The target is a Pseudomonas addiction module antidote protein of the HigA family, the antitoxin of a toxin–antitoxin pair. The site combines a stretch of loop near its N terminus with helices that offer both hydrophobic and charged side chains.

Target sequence: MIKNGMPPIHPGEILRGEFLVPLQTDTIAFAERLGVPAATVEAVVNERAPVTPELASKLAAHFKTSEGFWLSLQATCDERVAAVAQQAAETKPACGLKQ

Starting nanobody: QVQLQESGGGLVQAGGSLRLSCAASERLDDNYIIGWFRQGPGKEREFAAAIAWVGGNTNYADSVKGRFTISRDNDKNTVYLQMNSLKPDDTAVYYCAAQQFFYSRYRYRPEAYDYWGQGTQVTVSS

Computed backbone of the complex, before any changes:
Amino acid sequence: MIKNGMPPIHPGEILRGEFLVPLQTDTIAFAERLGVPAATVEAVVNERAPVTPELASKLAAHFKTSEGFWLSLQATCDERVAAVAQQAAETKPACGLKQ
Amino acid sequence: QVQLQESGGGLVQAGGSLRLSCAASERLDDNYIIGWFRQGPGKEREFAAAIAWVGGNTNYADSVKGRFTISRDNDKNTVYLQMNSLKPDDTAVYYCAAQQFFYSRYRYRPEAYDYWGQGTQVTVSS
């Protein structure tokens, strides 16, 4: 179900828009600091892959959030994408579950 | 089940200051964005300010930018709106609101907010 006319928000939008863009951090340098492949970060930031529990742990340590923050964002996105698919004749982008 | 209670409203002369408080009934986690909205007489409810619980990003409506400051106190589980250089056009009921899913793109939209306070009246006389 789209919440009040607002489509689900992928965790990659939050990572990009609330953290990386304001800090003027490029994805390659960021991935290097996290110890993950740049392709992993790029896929999440472009909303093509989910935040996994492993990535959630690294993001939490880097940005001083809880791991639950990232995991909840992903879970909420997955739930809303599934609800939208059930309601509307199955025309949808998945919230990174089709990795 | 978050309950929000605003306080600090009142009557003030133009040019004056007030600080509004919004107390939450339970500790807010990282997923929350807290916003202040206001509704003047005969007008629609409009966005004033918001703060993300994690990261601390703040946003303001253009009409209040530079005069209002949103802040928080985690120990008191409270969000504040410091309002300086008040104008008669700032007269409104001010509402505290919380969204639990971090819909940051939609922080300007009342529809993104799940919990609302009862409101506190601010009246600015000329």

All structures and binding outcomes here are computational estimates, and none has been measured. Numbering runs sequentially along each chain, not by an antibody scheme. Mutated residues always belong to the binder.

## Trial 1: Three CDR3 positions

Q: Phe101 rests on target Thr76, Tyr103 meets target Met6, Ile9 and Arg80, and Arg109 lies against Met6. Do p.Phe101Tyr, p.Tyr103Glu and p.Arg109Val impair binding?

A: No, predicted binding improves, and all three mutations enter the running best. Glu103 forms salt bridges with target Lys3 and Arg80 while still touching Ile9. Tyr101 stays on target Thr76, Val109 grazes Met6, and binder Arg105 gains a hydrogen bond to the target's Pro7 backbone. An acid between two bases plausibly helps, though its effect is not isolated.

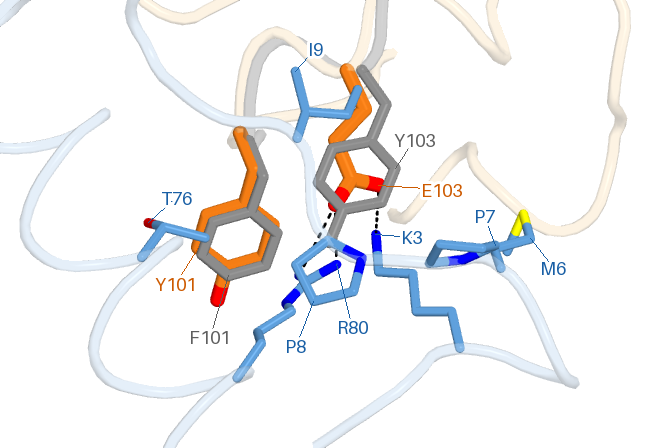
p.Tyr103Glu and p.Phe101Tyr near target Lys3, Thr76 and Arg80, with old side chains gray, new ones orange and target residues blue. Throughout, dashed lines are the polar contacts of just the one model drawn; the description keeps to bonds found in a majority of the models.

## Trial 2: Around target Met6

Q: Tyr106 covers target Met6 and Ile9 and hydrogen-bonds to Pro7's backbone. Val109 grazes Met6, and Ala112 rests against it. Would p.Tyr106Arg, p.Val109Asn and p.Ala112Pro count as affinity-maturing?

A: No, predicted affinity erodes sharply. Arg106 and Asn109 find no lasting partner, and Pro112 keeps only a backbone hydrogen bond to target Lys3. The binder shifts, perhaps because its hydrophobic cover over Met6 is gone.

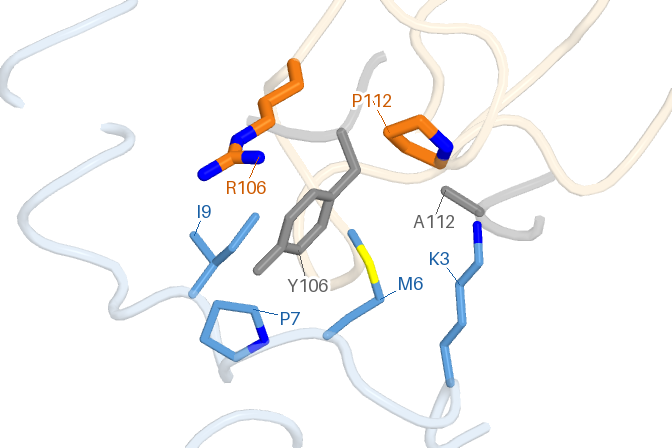
p.Tyr106Arg and p.Ala112Pro beside target Lys3, Met6, Pro7 and Ile9.

## Trial 3: Two rings and an alanine

Q: Phe102 nestles among target Ile14, Glu18 and Phe69, while Tyr106 and Ala112 share target Met6. Do p.Phe102Tyr, p.Tyr106Ile and p.Ala112Val improve binding?

A: No, modelled binding is far worse. In a shifted pose, Tyr102 moves to target Thr76, Ile106 only brushes Met6, and Val112 meets Lys3. The added hydroxyl may suit Phe102's largely nonpolar niche poorly.

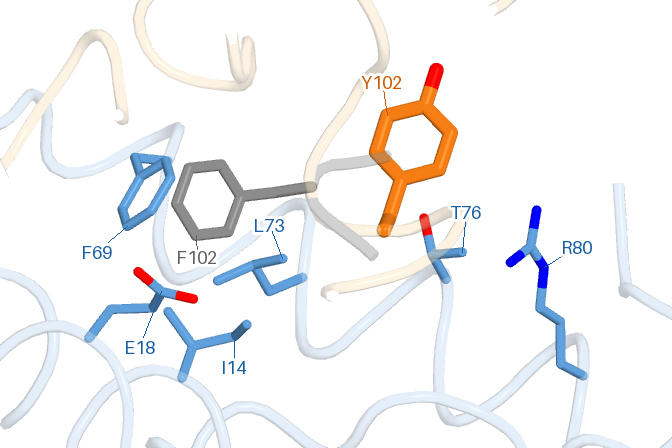
p.Phe102Tyr with target Ile14, Glu18, Phe69 and Thr76.

## Trial 4: Two valines and an arginine

Q: Val54 contacts target Phe19, Thr65 and Phe69, Arg107 pairs with target Glu18, and Val109 skims Met6. Do p.Val54Asn, p.Arg107His and p.Val109Leu impair binding?

A: Yes, predicted binding is severely impaired. No reliable pose emerges, so the new contacts are unknown. A polar amide may fit the aromatic patch badly, and mostly neutral histidine would struggle to keep a salt bridge.

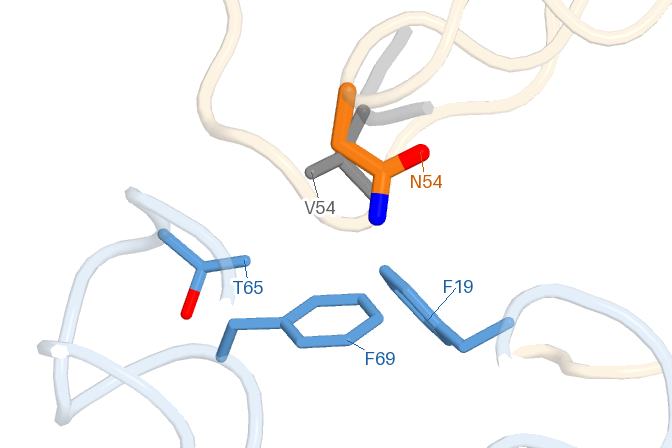
p.Val54Asn, laid onto the running best's pose, near target Phe19, Thr65 and Phe69.

## Trial 5: Size and charge

Q: Asn31 hydrogen-bonds to target Ser72, Tyr101 touches target Thr76, and Asp114 pairs with target Lys3. Would p.Asn31Arg, p.Tyr101Trp and p.Asp114Lys mature affinity?

A: No, computed affinity falls steeply. Arg31 and Trp101 make only glancing contacts, and Lys114 holds none. Target Lys3 also loses its bonds to binder Glu103 and Ala112, suggesting that the reversed charge repels it.

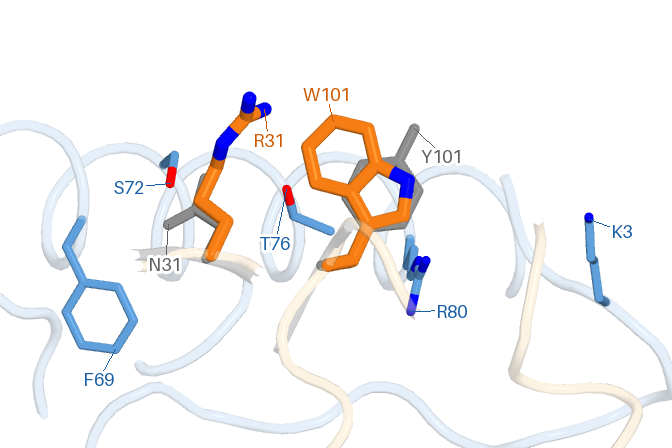
p.Tyr101Trp and p.Asn31Arg near target Phe69, Ser72 and Thr76.

## Trial 6: All three loops

Q: Asp30 hydrogen-bonds to the side chain and backbone of target Ser66, Val54 leans on target Phe69, and Tyr101 on Thr76. Do p.Asp30Arg, p.Val54Pro and p.Tyr101Trp improve binding?

A: No, binding is predicted to be much worse, with no trustworthy placement. Arginine cannot accept hydrogen bonds as aspartate does, and proline may distort CDR2.

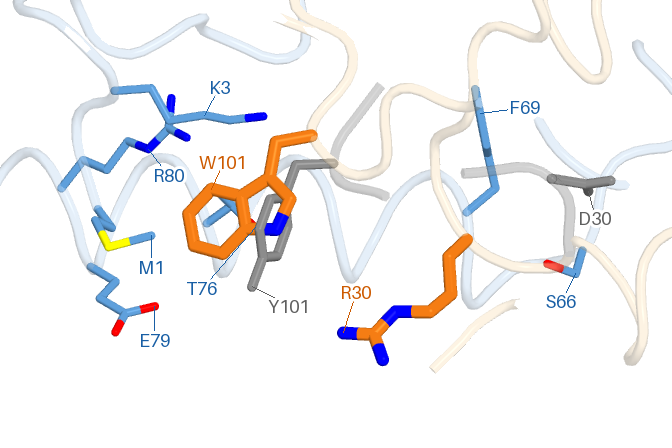
p.Tyr101Trp and p.Asp30Arg with target Ser66, Phe69, Thr76 and Arg80.

## Trial 7: A valine and two tyrosines

Q: Val54 touches target Phe19 and Phe69, Tyr101 touches Thr76, and Tyr106 spans target Met6 and Ile9. Do p.Val54Ile, p.Tyr101Phe and p.Tyr106Arg impair binding?

A: Yes, modelled binding suffers greatly, and the pose is uncertain. The first two mutations are conservative, so suspicion falls on putting a charge where the Tyr106 ring covers hydrophobic side chains.

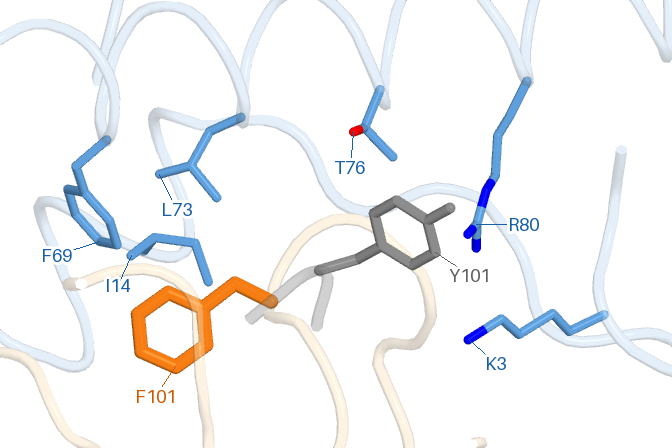
p.Tyr101Phe, overlaid on the running best's pose, near target Leu73, Thr76 and Arg80.

## Trial 8: A glycine and two tyrosines

Q: Gly55 has no stable target contact, while Tyr101 and Tyr106 sit on target Thr76 and Met6, respectively. Would p.Gly55Ile, p.Tyr101Phe and p.Tyr106Arg be affinity-maturing?

A: No, expected affinity drops heavily, and no dependable complex appears. Arg106 is again a suspect, although replacing a flexible glycine could also strain CDR2.

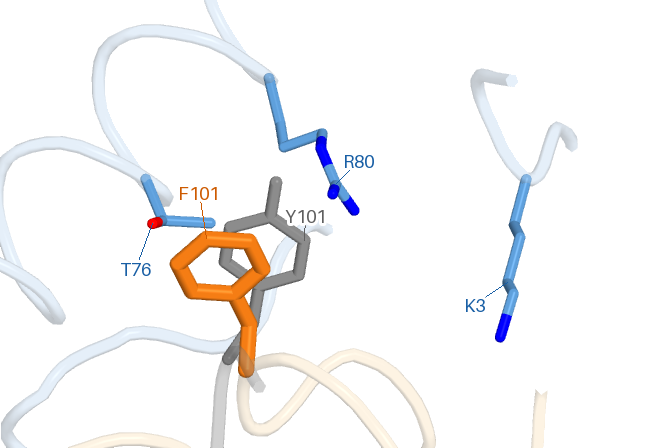
p.Tyr101Phe beside target Lys3, Thr76 and Arg80.

## Trial 9: The middle of CDR3

Q: Glu103 bridges target Lys3 and Arg80, Ser104 hydrogen-bonds to target Glu18, and Tyr106 covers Met6. Do p.Glu103Tyr, p.Ser104Ala and p.Tyr106Arg improve binding?

A: No, computed binding is far worse, and the pose is unresolved. The starting design accommodates Tyr103, so losing the serine hydroxyl or the ring at 106 probably contributes.

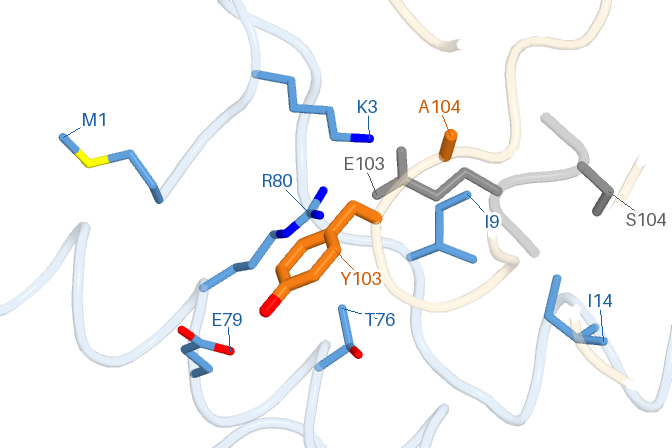
p.Glu103Tyr and p.Ser104Ala, placed on the running best's pose, near target Lys3, Ile9 and Arg80.

## Trial 10: Moving charges

Q: Asp30 bonds to target Ser66, and Tyr101 meets Thr76. Arg105 pairs with target Glu13, lies along Ile9 and bonds to Pro7's backbone. Do p.Asp30Ile, p.Tyr101Arg and p.Arg105Phe impair binding?

A: Yes, the predicted loss is large, leaving no credible pose. Nonpolar side chains at 30 and 105 cannot supply the old polar bonds, which may loosen two separate anchors.

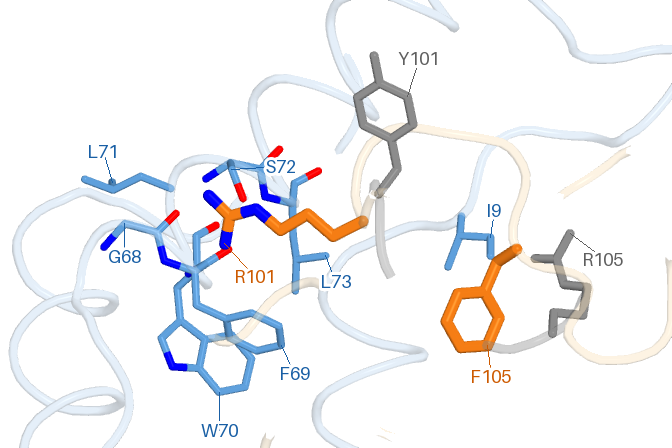
p.Arg105Phe and p.Tyr101Arg, laid onto the running best's pose, with target Ile9, Phe69 and Leu73.

## Trial 11: Around target Phe69

Q: Asp30, Val54 and Phe102 all contact target Phe69. Would p.Asp30Glu, p.Val54Ile and p.Phe102Thr mature affinity?

A: No, modelled affinity erodes. Glu30 keeps the hydrogen bonds to target Ser66, and Ile54 still meets Phe19 and Phe69, but Thr102 merely brushes target Ile9. The binder shifts, bringing its Tyr101 against target Ile14, Glu18 and Phe69, while its Glu103 loses Lys3 and Ile9. Threonine seems too small for the niche, which the neighboring ring takes over.

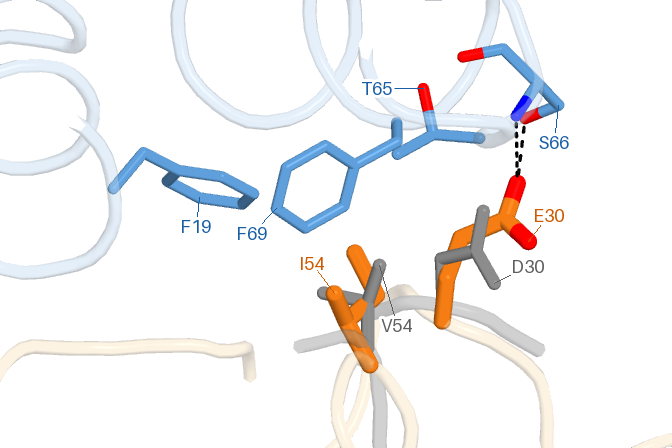
p.Asp30Glu and p.Val54Ile with target Phe19, Thr65, Ser66 and Phe69.

## Trial 12: Facing the target's glutamates

Q: Phe102 and Ser104 both touch target Glu18, and Arg105 pairs with target Glu13. Do p.Phe102Met, p.Ser104Ile and p.Arg105Tyr improve binding?

A: No, predicted binding is much poorer, and the new contacts cannot be read reliably. Both target acids lose a polar partner, and flexible methionine may be a weak substitute for a flat ring.

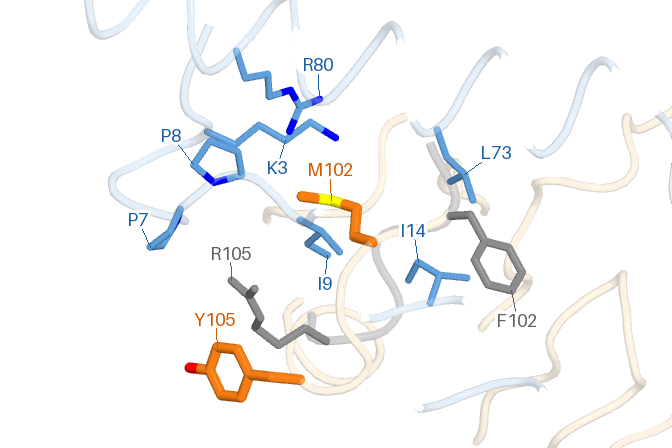
p.Phe102Met and p.Arg105Tyr, overlaid on the running best's pose, near target Pro7, Ile9 and Ile14.

## Trial 13: Two arginines and a tyrosine

Q: Tyr101 rests on target Thr76, while Arg105 and Arg107 form salt bridges with target Glu13 and Glu18, respectively. Do p.Tyr101Glu, p.Arg105Lys and p.Arg107Gly impair binding?

A: Yes, computed binding is badly impaired, with no settled pose. Lysine keeps the charge but lacks arginine's forked hydrogen-bonding group, and a less positive loop probably suits these acids poorly.

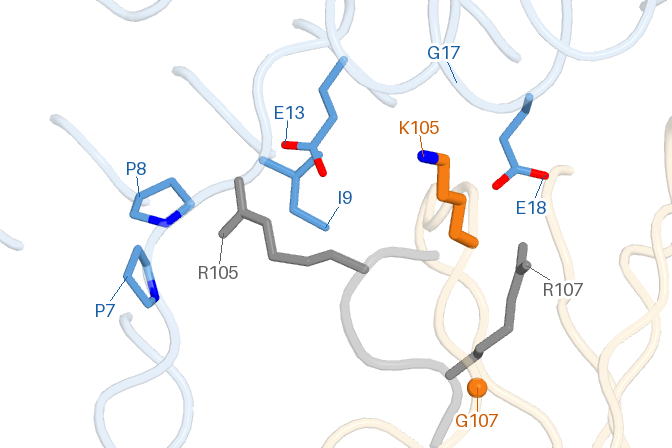
p.Arg105Lys and p.Arg107Gly, placed on the running best's pose, near target Pro7, Glu13 and Glu18.

## Trial 14: Three hydrogen-bonding residues

Q: Asn31 bonds to target Ser72, Ser104 to target Glu18, and Arg105 to target Pro7 and Glu13. Would p.Asn31Gly, p.Ser104Asp and p.Arg105Ile count as affinity-maturing?

A: No, expected affinity declines steeply, and the binder's placement is doubtful. Asp104 would face a like charge in target Glu18, while Ile105 would leave Glu13 unpaired.

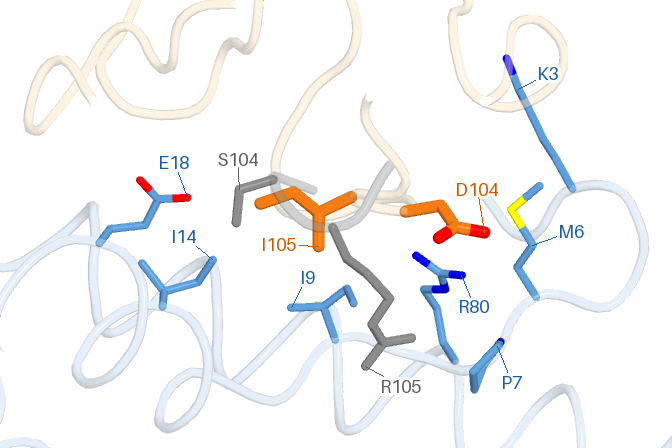
p.Arg105Ile and p.Ser104Asp with target Pro7, Ile9, Ile14 and Glu18.

## Trial 15: An acid, a ring and a base

Q: Asp30 holds target Ser66, Phe102 lies against target Ile14 and Phe69, and Arg105 pairs with Glu13. Do p.Asp30Thr, p.Phe102Tyr and p.Arg105Ala improve binding?

A: No, modelled binding is far worse, without a convincing pose to explain it. Tyr102 recurs from trial 3, but removing the salt bridge at 105 could matter just as much.

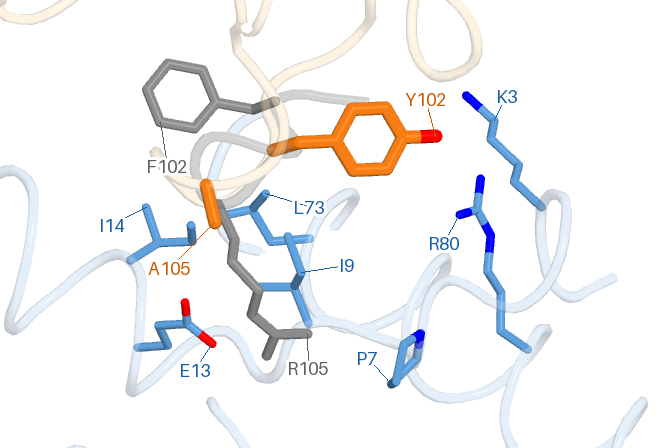
p.Phe102Tyr and p.Arg105Ala, laid onto the running best's pose, near target Ile9, Glu13 and Ile14.

## Trial 16: An amide, a ring and an acid

Q: Asn31 hydrogen-bonds to target Ser72, Tyr101 touches target Thr76, and Asp114 pairs with target Lys3. Do p.Asn31Leu, p.Tyr101Phe and p.Asp114Glu impair binding?

A: No, predicted binding improves, and all three are carried forward. Leu31 settles against target Phe69, Ser72 and Leu73, Glu114 keeps the salt bridge, and Phe101 lightly touches target Lys3, Leu73, Thr76 and Arg80. Hydrophobic packing at 31 may outweigh the lost hydrogen bond, though the credit cannot be divided.

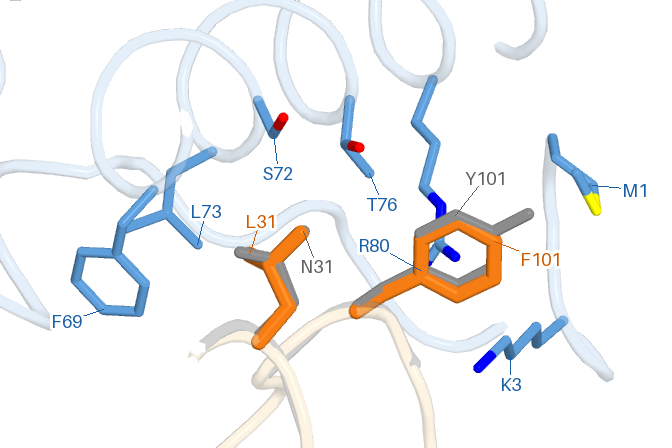
p.Tyr101Phe and p.Asn31Leu with target Phe69, Ser72, Leu73 and Thr76.

## What the target wants

The overall best is the design from trial 16, predicted to bind far better than the start. It carries p.Asn31Leu, p.Tyr103Glu, p.Arg109Val and p.Asp114Glu, with position 101 back to phenylalanine.

Final sequence: QVQLQESGGGLVQAGGSLRLSCAASERLDDLYIIGWFRQGPGKEREFAAAIAWVGGNTNYADSVKGRFTISRDNDKNTVYLQMNSLKPDDTAVYYCAAQQFFESRYRYVPEAYEYWGQGTQVTVSS

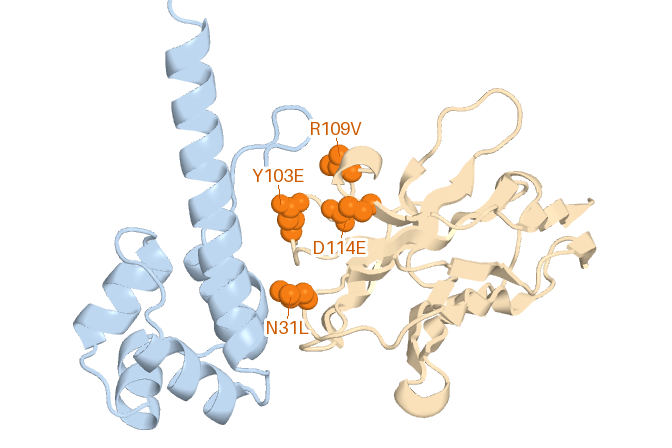
The final complex, with the target pale blue, the binder pale orange and side chains that differ from the start as orange spheres.

Because mutations come in groups, preferences at single positions are inferences. For packing, the predictions favor Phe102 against target Ile14 and Phe69, Tyr106 over target Met6 and Ile9, and aliphatic side chains at binder positions 31 and 54 around target Phe69. Position 101 accommodates phenylalanine or tyrosine.

They also favor matched polar partners: binder acids at 103 and 114 for target Lys3, with Glu103 also reaching Arg80, and arginines at 105 and 107 for target Glu13 and Glu18. Binder Asn57 and Ser104 add hydrogen bonds to Glu18, and Asp30 holds target Ser66.

The predictions disfavor designs that replace Phe102 or Tyr106, give up Arg105 or Arg107, or set a like charge beside target Lys3 or Glu18.